The target is a cyclophilin-like fold protein from Sedimentibacter sp., possibly one domain of a longer chain. Its site is a patch of strands and adjoining loops, and the binder set against it was a 65-residue minibinder.

Target sequence: MQTVNIQAGDKNFTVVMYDNGSAHTIAQEMPFTLNMDDFASQEKVTKLSFDLPSTSTVVPAAINAGYIYLWSGNNLVLFYTTFSNSYSYVPIGYITDVFGLTDALGSDSVEVTFSIK

Starting binder: QNFLPPIDKKTLKKLEDGKYQFEHKGKIYVVDASGKPYPAEVYDAKTGKFIKFAQATEENVKKLQ

The predicted pose of the binder on its target:
């Protein structure tokens, strides 16, 4: 189990990374900063600039705030809302404590820095 | 918000997993119509480079199908 930090603005959040090829590759590229766009007032999303290995998808019945997935190849998504889901995603990790996450991410694009703890 | 341009049915292709593709003014739009909020990816048609995300309306999705 690997833990990483994400920073948005002045706030820091602890992420537990899953044990799969894509999550491992993403962690190996850290540290990096992403400019993540807001999508549908549910998530921040960006397309990663590096290739990821083929990794099994899941269809979670619910998306929970603080969960991180890959969507449609190498699009990294960070959810900040909780809702019912029917999409397929590659599970990447989750924020252990989401208190203050929505405020830290804001309603527009946000820079998010990922680093190994 | 980046909503879709008019859908050109001459270039419309059905892809796997509830996705559809069309071309408009040198850009390729790949729309995921499998469930709200209907995300889309926009690519430069000549280079294949990713440009931006976009979003389809429910009306757009009906026209794709």
């Amino acid at each position: 189990m690997q833990t990483v930090n994400i920073q948005a603005g002045d706030k820091n959040f602890t992420v537990v990374m899953y044990d799969n090829g894509s999550a491992h590759t993403i962690a190996q590229e850290m540290p990096f900063t992403l400019n993540m766009d807001d999508f549908a007032s549910q998530e921040k999303v960006t397309k990663l600039s590096f290739d990821l290995p083929s990794t099994s998808t899941v269809v979670p019945a619910a998306i929970n705030a603080g969960y991180i997935y890959l969507w449609s190849g190498n699009n990294l998504v960070l959810f900040y809302t909780t809702f019912s889901n029917s999409y397929s995603y590659v599970p990447i990790g989750y924020i252990t404590d989401v208190f203050g996450l929505t405020d830290a991410l804001g309603s527009d694009s946000v820079e998010v820095t990922f680093s190994i703890k | 918000q980046n909503f879709l341009p008019p859908i050109d049915k001459k270039t419309l292709k059905k892809l796997e997993d509830g996705k559809y593709q069309f071309e408009h003014k040198g850009k390729i739009y790949v729309v995921d119509a499998s469930g709200k909020p209907y995300p889309a990816e926009v690519y430069d048609a000549k280079t294949g480079k990713f440009i931006k995300f976009a979003q389809a309306t429910e009306e757009n999705v009906k026209k794709l199908q």

On the target, the site included aromatics (F39, W71, Y87, Y89), charged residues (E43, K47) and small polar ones (S72, N75). All structures here were modelled and all effects on binding were predicted from those models, so nothing was measured. Each round altered the best design so far, which I'll call the reference, and changes always refer to binder residues.

Round 1 made the change F50W, and the complex was predicted to form less readily. The binder's F50, in a loop, had rested against target K47. Tryptophan's larger ring may have fitted poorly there, but the variant could not be placed reliably on the target, so that is a guess.

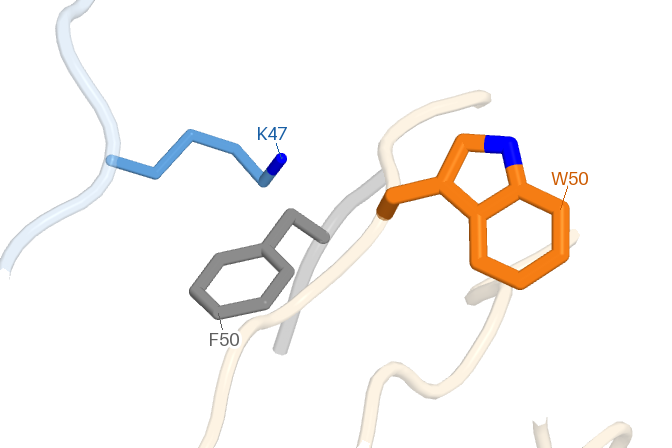
F50W near target K47, overlaid on the reference pose, with the old side chain gray, the new one orange and the target blue. These views use one predicted model apiece and draw its polar contacts as dashes; the text goes by what most predictions agree on, which may be fewer bonds.

Round 2 modified the binder through E41R, and its computed affinity fell. On the binder's fourth strand, E41 had formed a salt bridge with target K47 and a hydrogen bond to target N75. No dependable pose emerged, though putting a positive charge beside that lysine would plausibly turn attraction into repulsion.

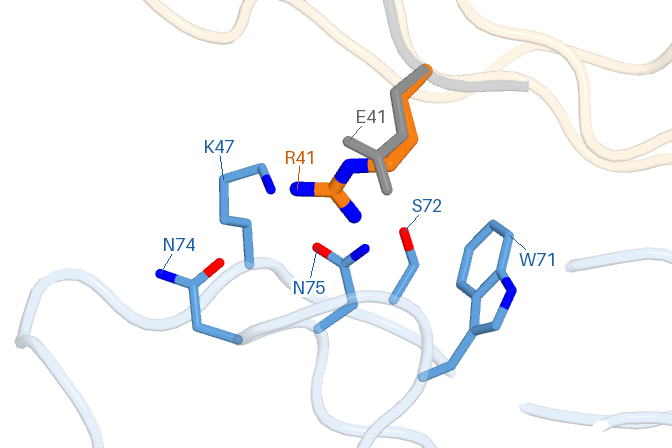
E41R overlaid on the reference pose, with target K47, W71, S72 and N75.

With K19Q, K36R and P37H together in round 3, the binder was expected to bind less tightly. Its second-strand K19 had hydrogen-bonded to target S72, while in a loop K36 had grazed target Y87 and P37 had lain against target F39 and A40. The variant's placement was uncertain, and no single change could be blamed.

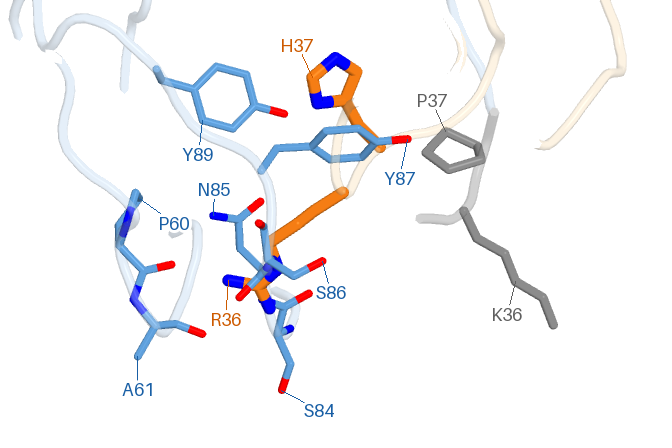
K36R and P37H overlaid on the reference pose, with target residues including S86, Y87 and Y89.

When the binder took on E41P in round 4, its modelled engagement was impaired, and its pose was left in doubt. Proline cannot reproduce glutamate's bonds to target K47 and N75. It also lacks a backbone NH, which may have unsettled the strand.

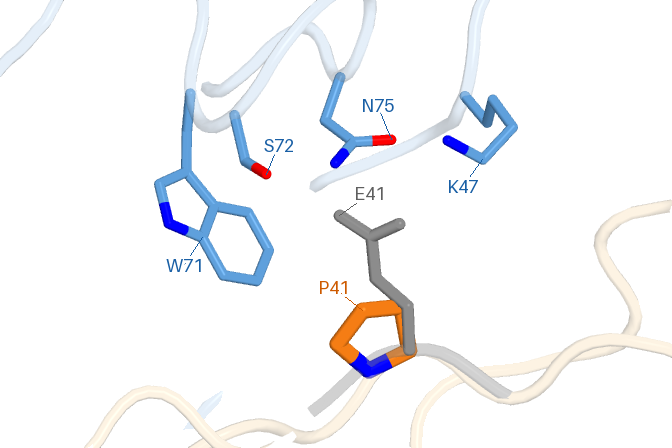
E41P overlaid on the reference pose, with target K47, W71, S72 and N75.

In round 5, the predicted affinity of the A40V variant came out behind the reference. The binder's A40, also on the fourth strand, had no consistent contact with the target, and the variant had no trustworthy pose. The contacts did not explain this result.

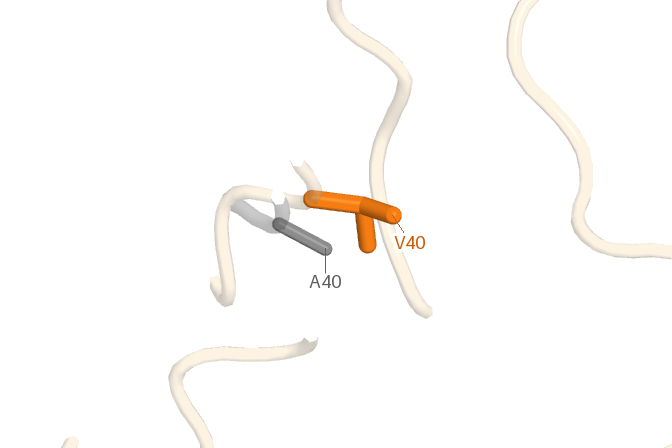
A40V, with no target residue close enough to be drawn.

Round 6 introduced E41D, and the complex was expected to form less readily, with no clear binding arrangement. Aspartate keeps the negative charge but is one methylene shorter. That suggested the side chain also needed length to reach target K47 and N75.

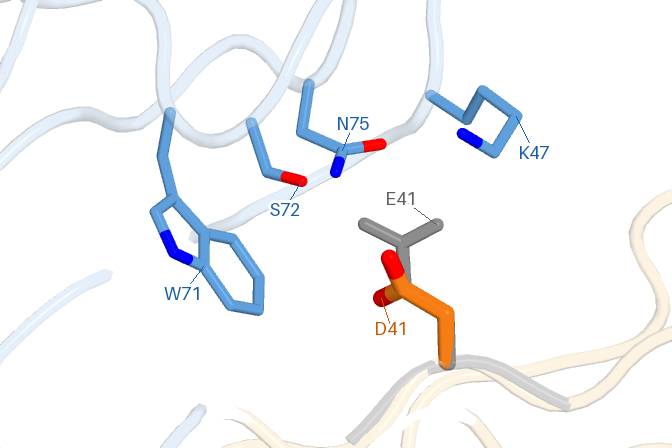
E41D overlaid on the reference pose, with target K47, W71, S72 and N75.

The change in round 7 was F53I, and the predicted affinity fell. From the binder's fifth strand, F53 had nestled against target V45, T46, W71 and N75. The variant's position was unresolved, but a smaller, branched side chain probably could not cover that surface as a flat ring did.

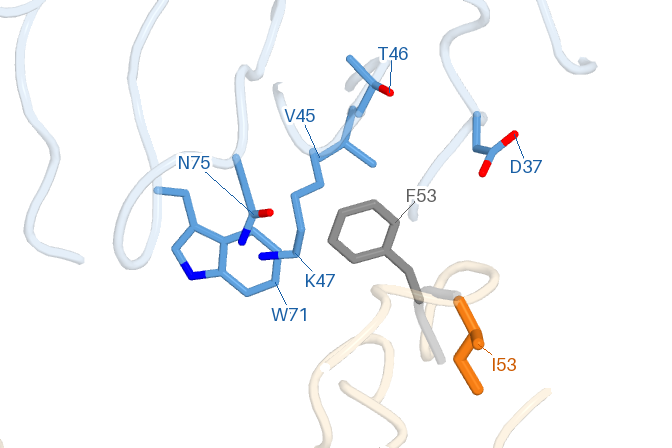
F53I overlaid on the reference pose, with target V45, T46, K47, W71 and N75.

With S34V, P39W and E41W in round 8, the binder was predicted to bind less tightly. Its loop residue S34 had only brushed target S86 and Y87, and its fourth-strand P39 had sat against target F39, W71 and Y87. E41W removed the acid that paired with target K47. Without a credible pose or separate variants, the effects could not be untangled.

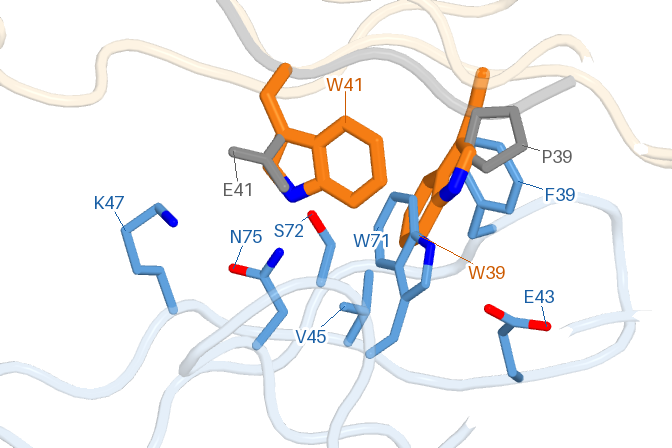
P39W and E41W overlaid on the reference pose, with target F39, E43, K47, W71 and N75.

When the binder took on P39R in round 9, its predicted engagement was greatly enhanced, and this became the reference. Arginine kept proline's contacts with target F39, W71 and Y87 and extended the packing to Y89. It also made a salt bridge with target E43, a hydrogen bond to Y89 and a backbone hydrogen bond with Y87. Arginine likely suited this spot because its long stem can lie along aromatic rings while its charged tip reaches an acid.

Nearby, the binder's D32 gained a hydrogen bond to target W71 and a backbone hydrogen bond with Y87. The binder's P37 also came into contact with target Q42.

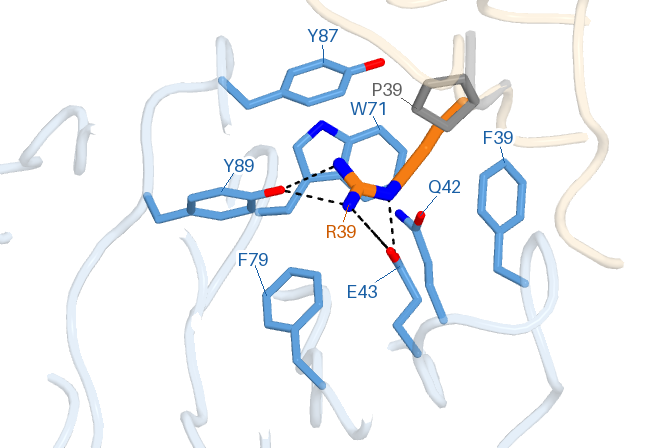
P39R with target F39, E43, W71, Y87 and Y89.

In round 10, the computed affinity of the K19P variant came out behind the new reference. The hydrogen bond from the binder's K19 to target S72 disappeared, and proline made no lasting contact in its place. The lost bond may have contributed, as may proline's awkward fit in a strand.

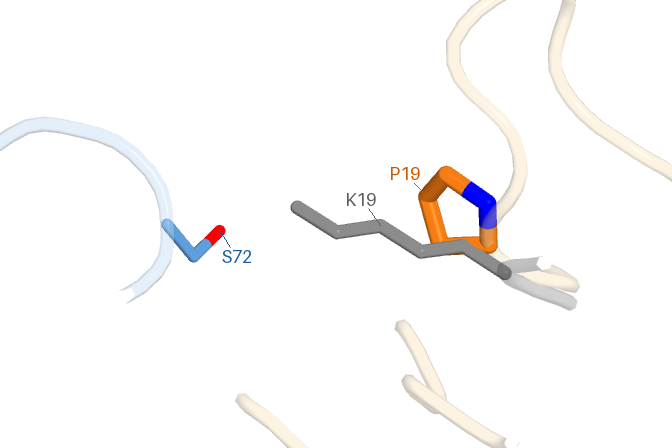
K19P with target S72.

Round 11 made the change Q55R, and the complex was predicted to form more readily, so it was carried forward alongside P39R. On the binder's fifth strand, glutamine had touched target F39, whereas arginine lay against both F39 and A40. The binder's F53 also picked up contact with target K47. No salt bridge appeared, so the benefit seemed to come from a longer side chain covering more surface.

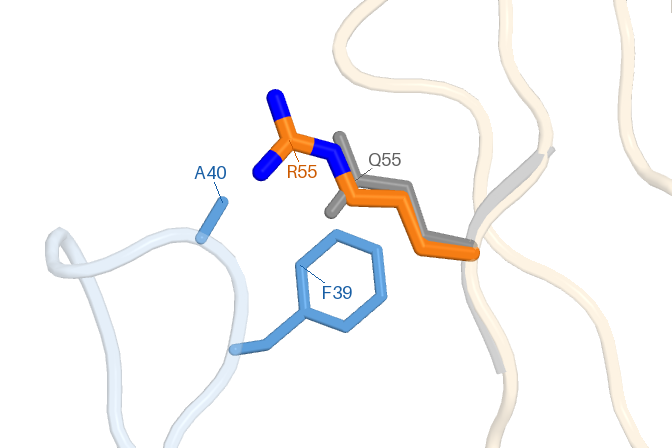
Q55R with target F39 and A40.

Round 12 applied E41D to this updated reference, and the modelled affinity fell sharply. By now the binder's E41 also leaned on target W71, besides bonding to K47 and N75. Aspartate again gave no dependable pose, so the added arginines apparently could not make up for its shorter reach.

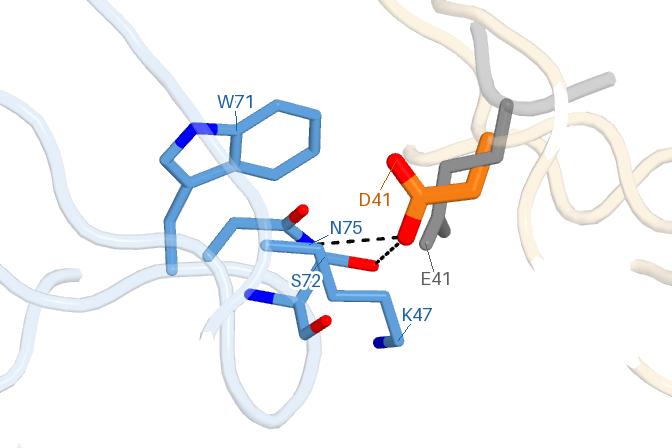
E41D with target K47, W71, S72 and N75.

With V30I in round 13, the binder was expected to bind about as tightly, and the reference stayed as it was. Neither residue at this third-strand position engaged the target consistently, and the extra carbon seemed to be tolerated.

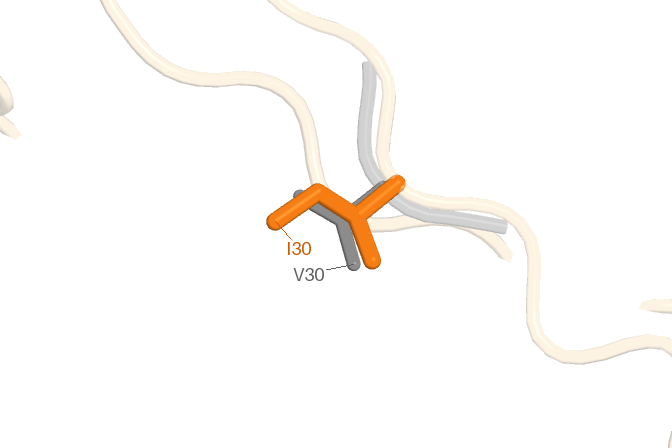
V30I, with no target residue near enough to show.

When the binder took on N60Q in round 14, its predicted engagement was impaired. This position lay in the binder's helix, and neither amide kept up any contact with the target, so the interface offered no explanation.

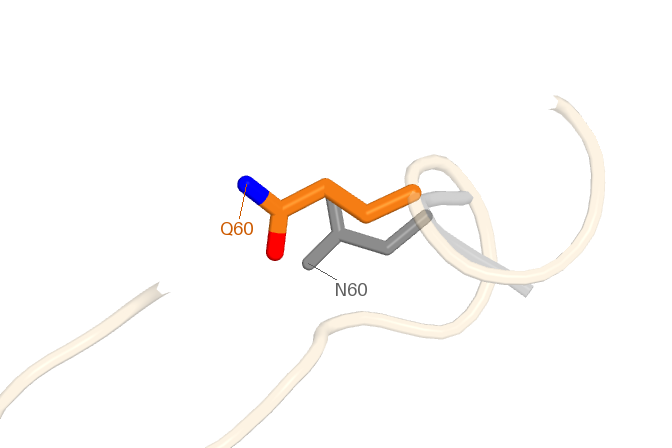
N60Q, with no target residue within drawing range.

In round 15, the predicted affinity of the R39V variant came out far behind the reference, and its pose was uncertain. Valine has neither the charge to pair with target E43 nor the means to hydrogen-bond to Y89 through its side chain. As with the original proline, a compact nonpolar residue seemed to leave much of this aromatic patch unused.

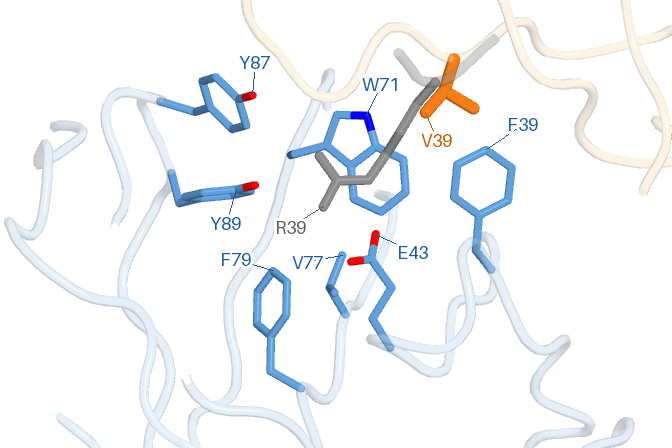
R39V with target F39, E43, W71, Y87 and Y89.

Round 16 introduced E41Q, and the complex was expected to form less readily. Glutamine still touched target W71 and hydrogen-bonded to N75, and it added a bond to S72. However, the salt bridge with target K47 became an ordinary hydrogen bond. Read alongside E41D, this suggested that the position needed both glutamate's charge and its length.

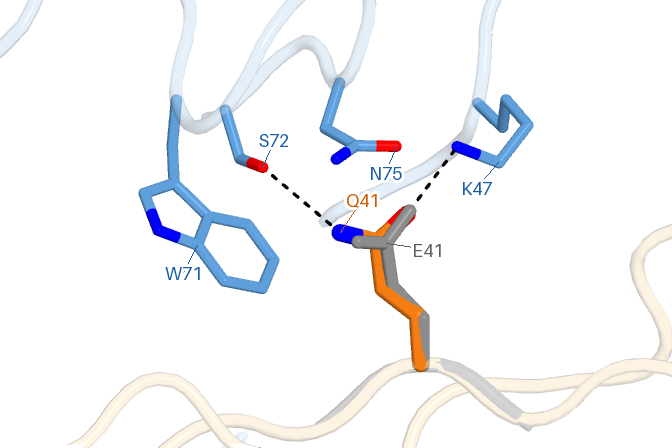
E41Q with target K47, W71, S72 and N75.

Round 17 modified the binder through D32G, F50R and R55Y, and its computed affinity fell steeply. Its third-strand D32 had packed and hydrogen-bonded with target W71 and Y87, F50 had rested on K47, and R55 had covered F39 and A40. Glycine removed a side chain, and arginine brought like charge near the target's lysine. Both were plausible costs, but no reliable pose was found and none of the changes was tested alone.

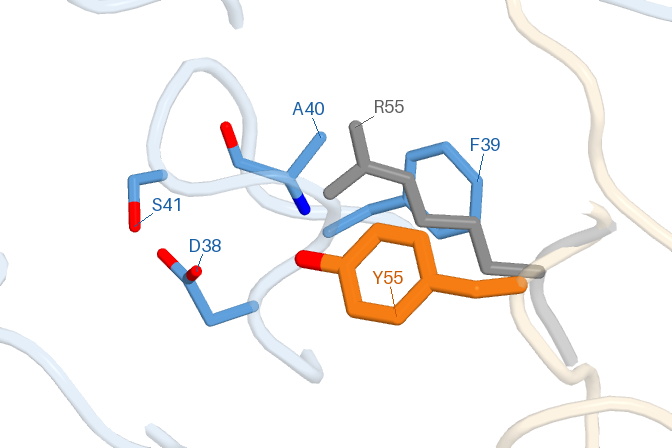
R55Y overlaid on the reference pose, with target D38, F39, A40 and S41.

With K19R in round 18, the binder was predicted to bind far less tightly. Arginine kept both lysine's charge and its hydrogen bond to target S72, so the contacts did not account for the drop. The predicted loss exceeded that of K19P, which meant the bond alone could not explain the preference for lysine.

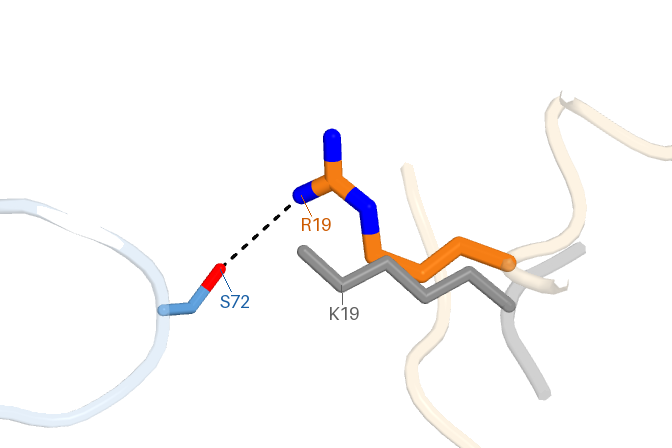
K19R with target S72.

When the binder took on N2S, Q21K and Y43F in round 19, its modelled engagement was enhanced, and all three were kept. Its position 2, in a loop, and position 21, on the second strand, had no regular target contact before or after. On the fourth strand, Y43 had skimmed target K47, while phenylalanine made no persistent contact. These contacts did not explain the gain, and no single change could be credited.

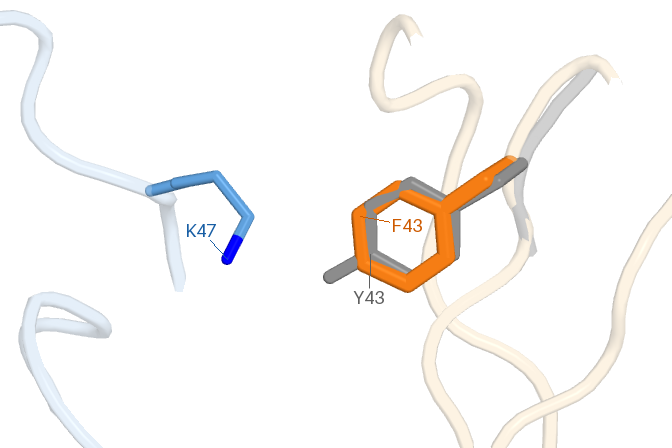
Y43F with target K47.

That design was the best overall, carrying N2S, Q21K, P39R, Y43F and Q55R. It had a confidently modelled interface and was predicted to bind far better than the start. In that model, the binder's Q1 also touched target F39 and hydrogen-bonded to the backbone of A40, and its K36 made a backbone hydrogen bond with target S86.

Final binder: QSFLPPIDKKTLKKLEDGKYKFEHKGKIYVVDASGKPYRAEVFDAKTGKFIKFARATEENVKKLQ

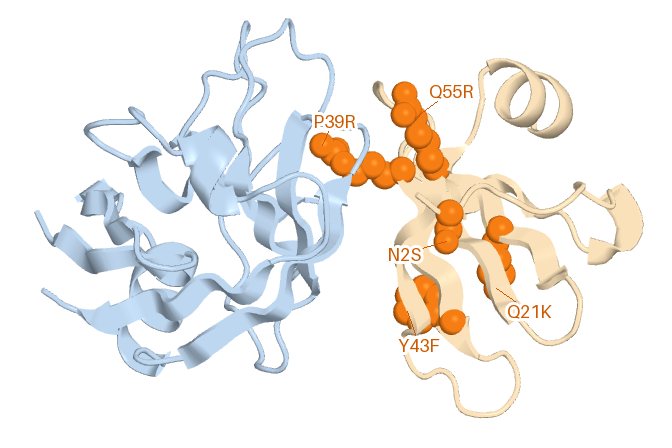
The whole final complex, with the target pale blue, the binder pale orange and side chains that differ from the start as orange spheres.

For this target, the predictions favor a pair of opposite charges on the binder's fourth strand. Arginine at 39 lay among the target's aromatics and reached E43, while glutamate at 41 paired with target K47 and bonded to N75. Around them, the models favor phenylalanine at 53 against target V45, T46 and W71, phenylalanine at 50 beside K47, arginine at 55 over F39 and A40, and lysine at 19 by S72. The binder's D32, G35 and P37 supported the contact with target Y87, though none was tested alone.

The predictions argue against a short nonpolar residue at binder position 39, against shortening, neutralizing or reversing the charge at 41, and against proline at 19 or 41. Even conservative changes such as K19R, F50W and F53I were disfavored, as were A40V and N60Q, which involved no established target contact. Matching a side chain's general class was seldom enough in these models, where its reach and shape appeared to matter as well.